Side-chain replacements in an antibody Fv against an HTH cro/C1-type protein

The target is an HTH cro/C1-type domain-containing protein from Oceanospirillaceae.

Target sequence: MQSDNPENACPWNDFESNSQQLDPLVESAIEVRKTLQLTQVKFSRRLGISVRTLRDWEQGRRHPCGAARTLLRCIAKHPDLIS

Starting Fv, with VH and VL each numbered sequentially: VH: EVQLVQSGAEVKKPGASVKVSCKASGYTFTILAMYWVRQAPGQGLEWIGEILPGSGRTNFNEKFKSRATLTVDTSTSTAYLELSSLRSEDTAVYYCARGSNFDYWGQGTLVTVSS VL: DIQMTQSPSSLSASVGDRVTITCKASQNIDDDLAWFQQKPGKAPKGLIYSTSDLQSGVPSRFSGSGSGTDFTLTISSLQPEDFATYYCQQNLDDPVTFGQGTKVEIK

This is the structural model for those sequences.
Amino acid sequence: MQSDNPENACPWNDFESNSQQLDPLVESAIEVRKTLQLTQVKFSRRLGISVRTLRDWEQGRRHPCGAARTLLRCIAKHPDLIS
Amino acid sequence: EVQLVQSGAEVKKPGASVKVSCKASGYTFTILAMYWVRQAPGQGLEWIGEILPGSGRTNFNEKFKSRATLTVDTSTSTAYLELSSLRSEDTAVYYCARGSNFDYWGQGTLVTVSS
Amino acid sequence: DIQMTQSPSSLSASVGDRVTITCKASQNIDDDLAWFQQKPGKAPKGLIYSTSDLQSGVPSRFSGSGSGTDFTLTISSLQPEDFATYYCQQNLDDPVTFGQGTKVEIK
Repeated sequence: MQSDNPENACPWNDFESNSQQLDPLVESAIEVRKTLQLTQVKFSRRLGISVRTLRDWEQGRRHPCGAARTLLRCIAKHPDLIS
Repeated sequence: EVQLVQSGAEVKKPGASVKVSCKASGYTFTILAMYWVRQAPGQGLEWIGEILPGSGRTNFNEKFKSRATLTVDTSTSTAYLELSSLRSEDTAVYYCARGSNFDYWGQGTLVTVSS
Repeated sequence: DIQMTQSPSSLSASVGDRVTITCKASQNIDDDLAWFQQKPGKAPKGLIYSTSDLQSGVPSRFSGSGSGTDFTLTISSLQPEDFATYYCQQNLDDPVTFGQGTKVEIK
């Protein structure tokens, strides 16, 4: 069972932004995921977030905020931490 | 060019242990998990376990968990499978394979367990 | 454990034939399905990952399709080098499991 932790995704009202562009941090996370050869299911497990949250990020429906942004910045620099 | 080169064939007696090596080259060793799979003569493929070389974290098929040890040496880009308390039914070709996509495989290591 | 069941267990075909092999998972595996080719005495060779993505260097006559529990490997025009045993595999949940294999033989 996975839960949608609010700390992993911003409330809609607080982070309404340009939905035409994907968050650059999410773009880099997608590149990390593909480099590690991980599905969204396996990648979300390694990050400790629900697969629904990751799918929402990758589709641009929600944005990472708070601790999730720090996590994504860390793995962008050090993908081996979750490999 | 990615390569996985495994150690040579082994002949063991029941009760012994065997350690198979898999030397990786052509990519960043710590980025992808290393998988271990075996194939008994005339049989299909059976997953033993996996190791994440960056962290050393392992996951095992429960069937092997009590007897299998997976390690890596990142300085030589080499993964190791050790299987203890060998039985005749452990006779198989043992393979390493790279990443969740299993995109590259070692050539295989035949381990024969006989009295 | 997720069981993977291949059909048929063997088939005979001629060069040029279209060959279809199916793989059924005992529960939903999303698209985390791979196909492998193995010739006698050789290591398996990856053909397809994520249901339909060709591994590097694999000829375009190989294709994969399906989702959820039902998956298919297709060889559009069988070549002499394609006579081999084919395995499907799921890698969604531990333990990683393989189908029992499908042997493709010359007719």

All structures and effects on binding described here are computed predictions, not laboratory measurements.

The first candidate carries VH I31S, in CDR-H1, where the isoleucine only grazes target T35, L36 and S83. Seemingly, its predicted affinity is lower than that of the starting design, which remains the current lead. No reliable pose emerges for the variant. The hydrophobic side chain may matter more than its light contacts suggest, perhaps by supporting the loop.

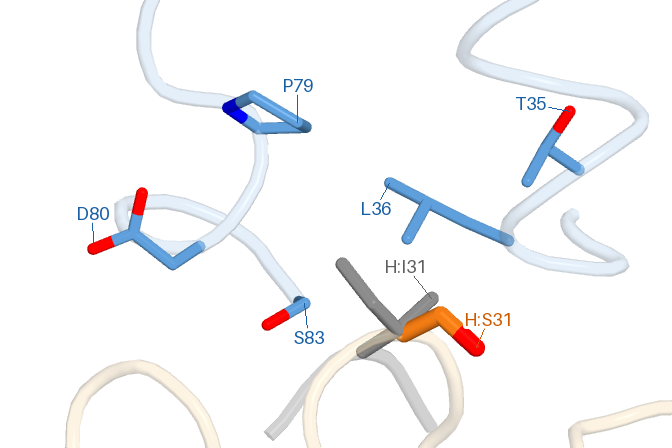
VH I31S near target T35, L36 and S83, with the old side chain gray, the new one orange and target residues blue. The close-ups each come from a single predicted structure, whose polar contacts are dashed; the text follows the consensus of the predictions, so the two can differ.

Next door, VH L32 rests against target L36 and Q37. Should VH L32S be made, recognition is predicted to deteriorate. The variant cannot be placed with confidence, and a small polar serine is probably a poor substitute for leucine's nonpolar surface.

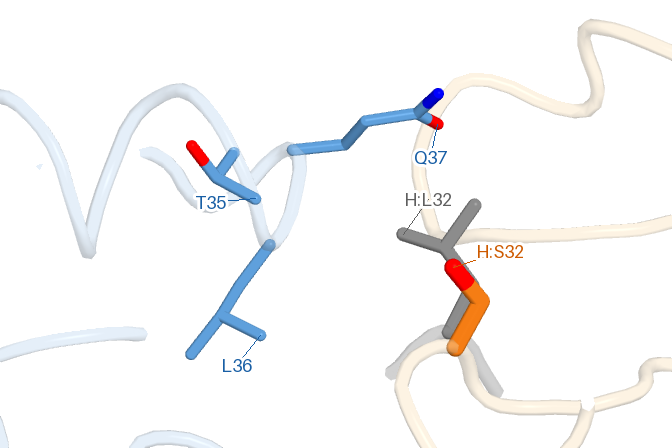
VH L32S, laid onto the earlier design's pose, with target T35, L36 and Q37.

In CDR-H3, VH R98T and VH N101T are made together. The arginine brushes target Q37, while the asparagine lies against it and forms a backbone hydrogen bond with it. Predicted affinity after the pair stands below that of the current lead. The pose is uncertain. A disturbed fit around Q37 is plausible, but neither replacement can be singled out.

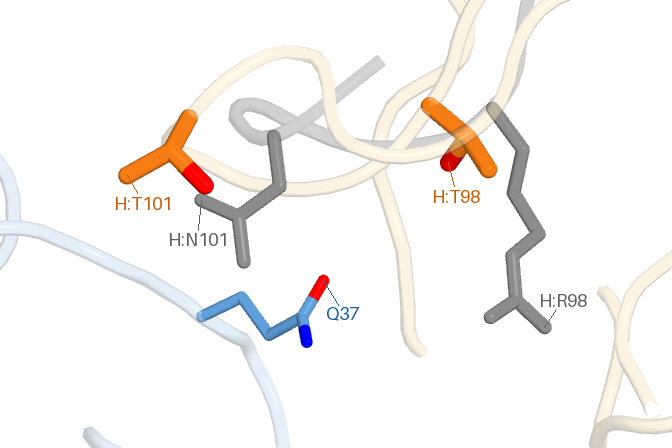
VH R98T and VH N101T with target Q37.

VL D30E lengthens a CDR-L1 side chain that forms a salt bridge with target R55. The computed consequence is essentially preserved binding, and the lead is unchanged. Glutamate makes the same bridge, which suggests that either acid can reach this arginine.

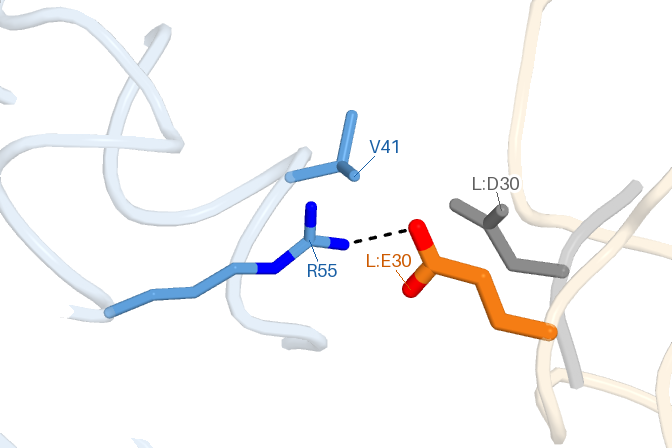
VL D30E with target V41 and R55.

VL D32S, in the same loop, replaces an aspartate that sits against target T39. The variant's modelled affinity seems about the same as the current lead's, and it is not adopted. Serine scarcely reaches T39. Target K42 gains a hydrogen bond from VH Y35 and a salt bridge from VH E50, and VH S100 bonds to the backbone of target Q37. Meanwhile, backbone hydrogen bonds from VL N91 to target K42 and from VL L92 to target R45 disappear. Gains and losses may roughly cancel.

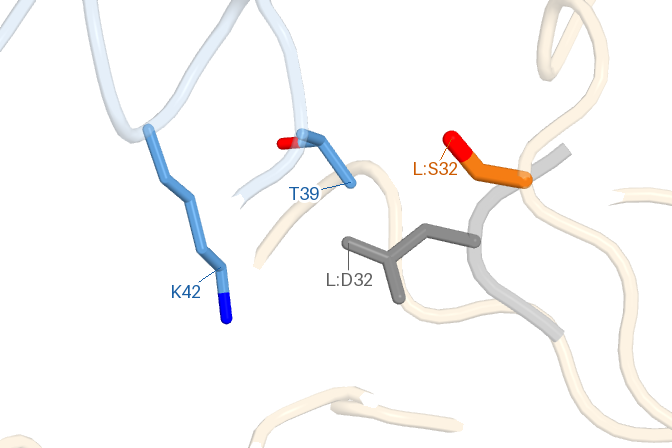
VL D32S with target T39 and K42.

In CDR-H2, VH L52 packs against target R46 and S83. Should VH L52Y be made, recognition is expected to continue much as before, so the lead stays. Tyrosine keeps these contacts and also reaches target L38. However, VH R57 now lies close to the like charge of target R46, and VH T30 loses its backbone hydrogen bond to target S83, possibly offsetting the added packing.

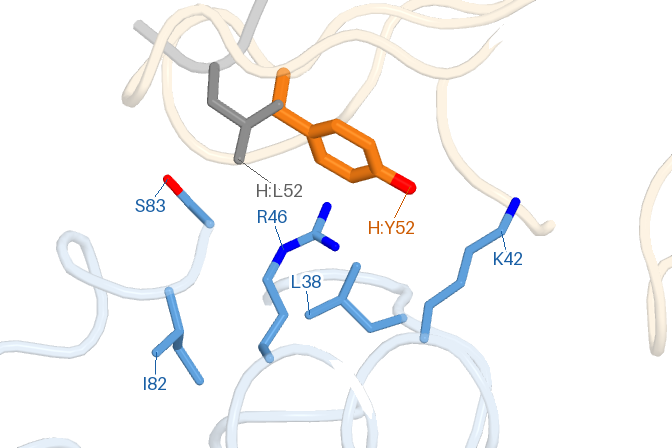
VH L52Y with target L38, R46 and S83.

Another candidate combines VL D30E, at the salt bridge to target R55, with VL P95T, at a CDR-L3 proline that has no steady target contact. Its predicted affinity stands above that of the current lead, and both replacements are carried forward. The bridge persists, and threonine likewise makes no steady contact. VH S100 gains hydrogen bonds with target Q37, and VH Y35 with target K42. VL N91 loses its backbone bond to K42, and VL L92 its contacts with target V41 and R45. Since D30E alone was neutral, P95T is implicated, by itself or in combination, perhaps because removing proline lets the loop settle differently.

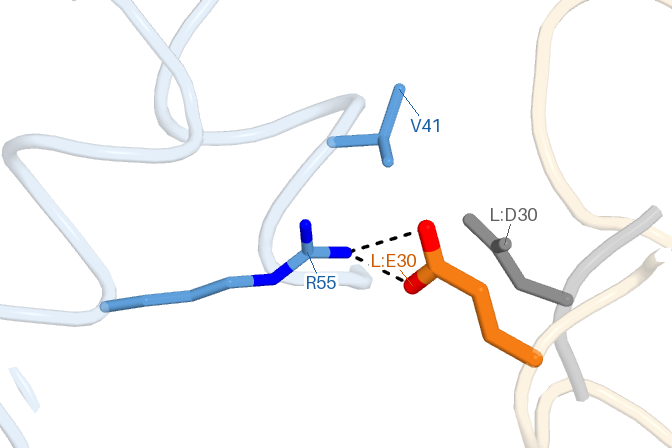
VL D30E with target V41 and R55.

VH L32A returns to the leucine that lies against target L36 and Q37. The predicted consequence is greatly weakened binding. As with serine, no dependable pose is found. Alanine is nonpolar but short, so the two results together suggest that this position needs leucine's bulk.

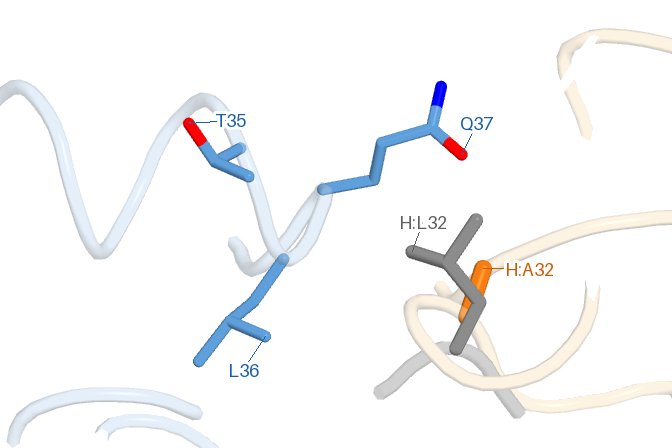
VH L32A with target T35, L36 and Q37.

VL D94E extends a CDR-L3 aspartate that only skims target R45. Seemingly, the variant's computed affinity is higher, and it becomes the current lead. Glutamate packs against R45 and VL L92 regains contact with target V41, although the bond from VH Y35 to target K42 is lost. The extra methylene probably supplies the reach to lie along the arginine.

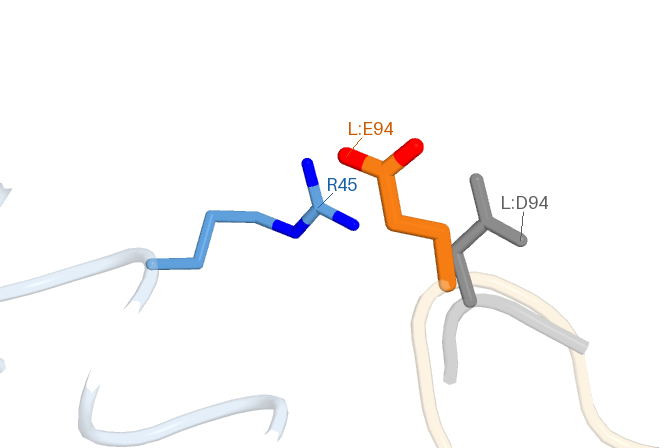
VL D94E with target R45.

The neighboring VL D93 touches target V41, forms a backbone hydrogen bond with target K42 and makes a salt bridge with target R45. Should VL D93E be made, recognition is predicted to worsen. Glutamate keeps the V41 and K42 contacts but loses the bridge. The charge is unchanged, so the longer chain probably carries its carboxylate out of position.

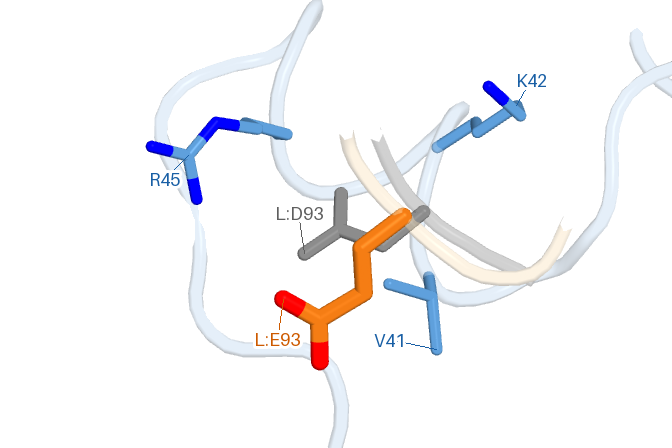
VL D93E with target V41, K42 and R45.

VL D32S is now tried on the current lead, where the aspartate still rests against target T39. Predicted affinity after the replacement stands above the lead's, and the serine is kept. It again makes only faint contact with T39, and the contacts do not explain the gain. Because the same replacement was neutral earlier, its value appears to depend on the other VL changes.

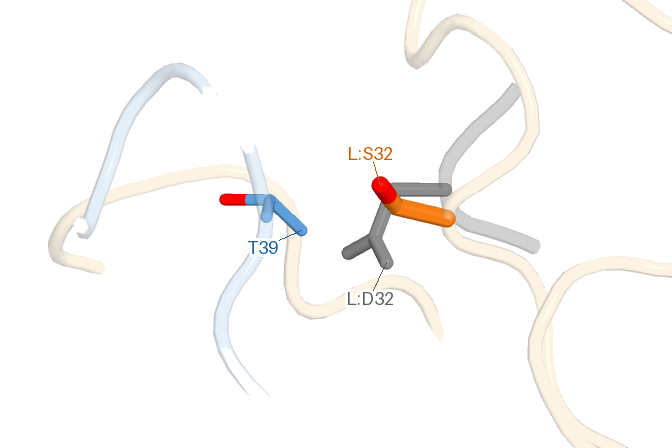
VL D32S with target T39.

VH E50R, in CDR-H2, is paired with VH S100L, in CDR-H3. The glutamate lightly touches target K42, and the serine packs and hydrogen bonds with target Q37. The modelled consequence is much weaker binding. Arginine brings positive charge close to target R46, while leucine packs against Q37 and K42 but cannot make serine's side-chain hydrogen bond. The pose shifts: VL N91 gains a backbone bond to K42, but VH I31 and VH S55 lose backbone bonds to target S83, and VH L52 leaves R46. Repulsion and added bulk may both contribute, and their effects cannot be separated.

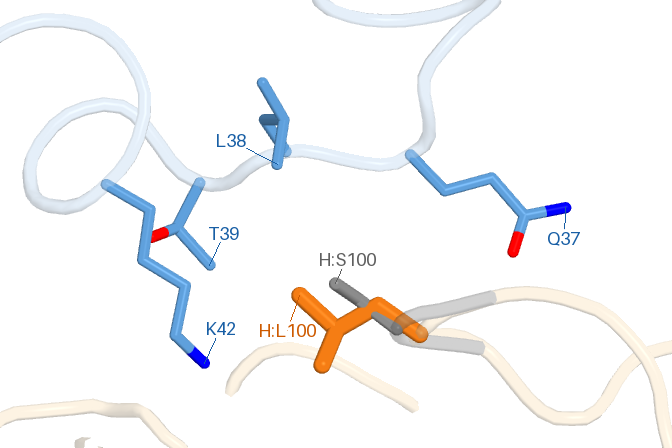
VH S100L with target Q37, L38, T39 and K42.

The next candidate joins VH L52F, at the leucine against target R46 and S83, with VL N91R, at a CDR-L3 asparagine that hydrogen bonds to target K42. Its predicted affinity appears far lower than the current lead's. No trustworthy pose results. An arginine beside the target lysine could be repelled, and tyrosine was tolerated earlier at VH 52, but neither replacement is tested alone.

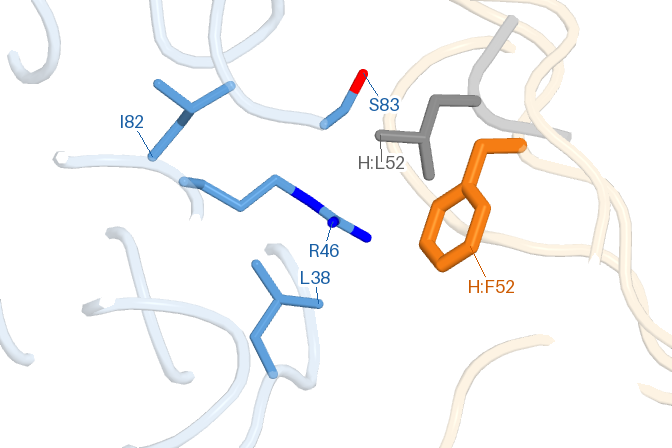
VH L52F with target L38, R46 and S83.

VL N91D puts a negative charge on the same hydrogen-bonding partner of target K42. Should it be made, recognition is predicted to deteriorate sharply. Aspartate does form a salt bridge with K42, but VH I31 and VH S55 lose their hydrogen bonds to target S83. A local charge pair may thus come at the cost of the fit elsewhere, and a neutral residue seems better suited here.

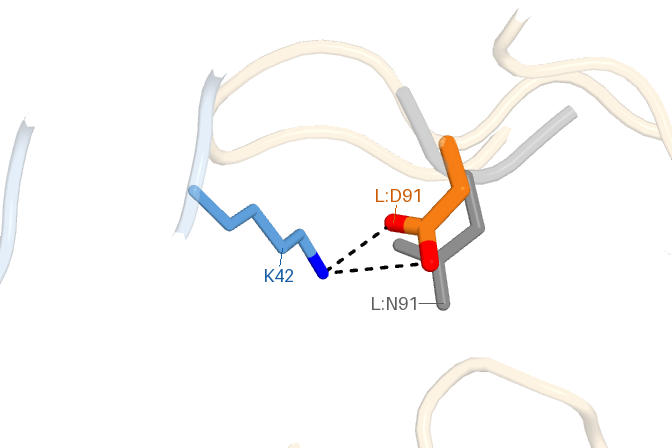
VL N91D with target K42.

VH I31D replaces an isoleucine that, in the current lead, forms a backbone hydrogen bond with target S83. Computed affinity after the replacement stands far below the lead's. Aspartate lies against target L36, and the S83 bond is gone. As with serine at this position, a polar side chain seems unable to hold the loop as isoleucine does.

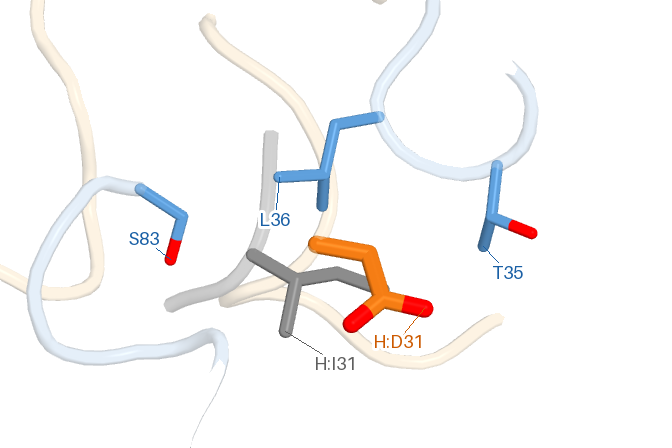
VH I31D with target T35, L36 and S83.

The best design overall carries VL D30E, D32S, P95T and D94E, with VH unchanged. It has a confidently modelled interface and is predicted to bind far better than the starting Fv.

Final sequences: VH: EVQLVQSGAEVKKPGASVKVSCKASGYTFTILAMYWVRQAPGQGLEWIGEILPGSGRTNFNEKFKSRATLTVDTSTSTAYLELSSLRSEDTAVYYCARGSNFDYWGQGTLVTVSS VL: DIQMTQSPSSLSASVGDRVTITCKASQNIEDSLAWFQQKPGKAPKGLIYSTSDLQSGVPSRFSGSGSGTDFTLTISSLQPEDFATYYCQQNLDETVTFGQGTKVEIK

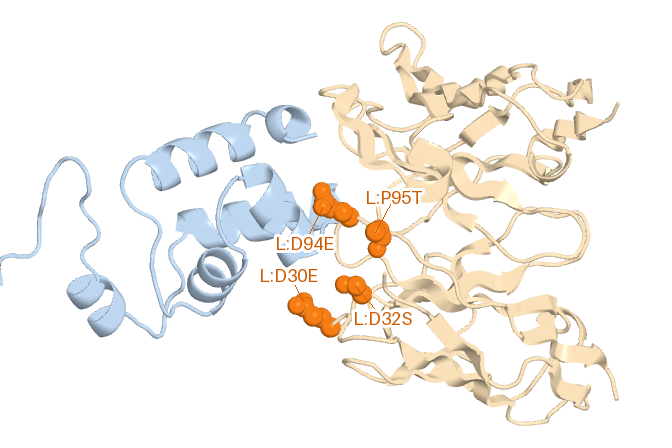
The final complex, with the target pale blue, the binder pale orange and side chains that differ from the start shown as orange spheres.

Against this target, the predictions favor bulky hydrophobic residues at VH 31 and 32, near target L36, and leucine or tyrosine at VH 52, against target R46 and S83. The best design anchors S83 with hydrogen bonds from VH I31, G54 and S55, and surrounds target Q37 with the polar VH S100, N101 and D103. The target's basic residues call for carefully matched partners: either acid at VL 30 for R55, aspartate at VL 93 and glutamate at VL 94 for R45, and neutral asparagine at VL 91 for K42. VL L92 packs on target V41, and serine at VL 32 and threonine at VL 95 are favored in the company of the other VL replacements. The predictions disfavor small or polar residues at VH 31 and 32, a longer acid at VL 93, a charge at VL 91 and, less certainly, added positive charge near target K42 and R46.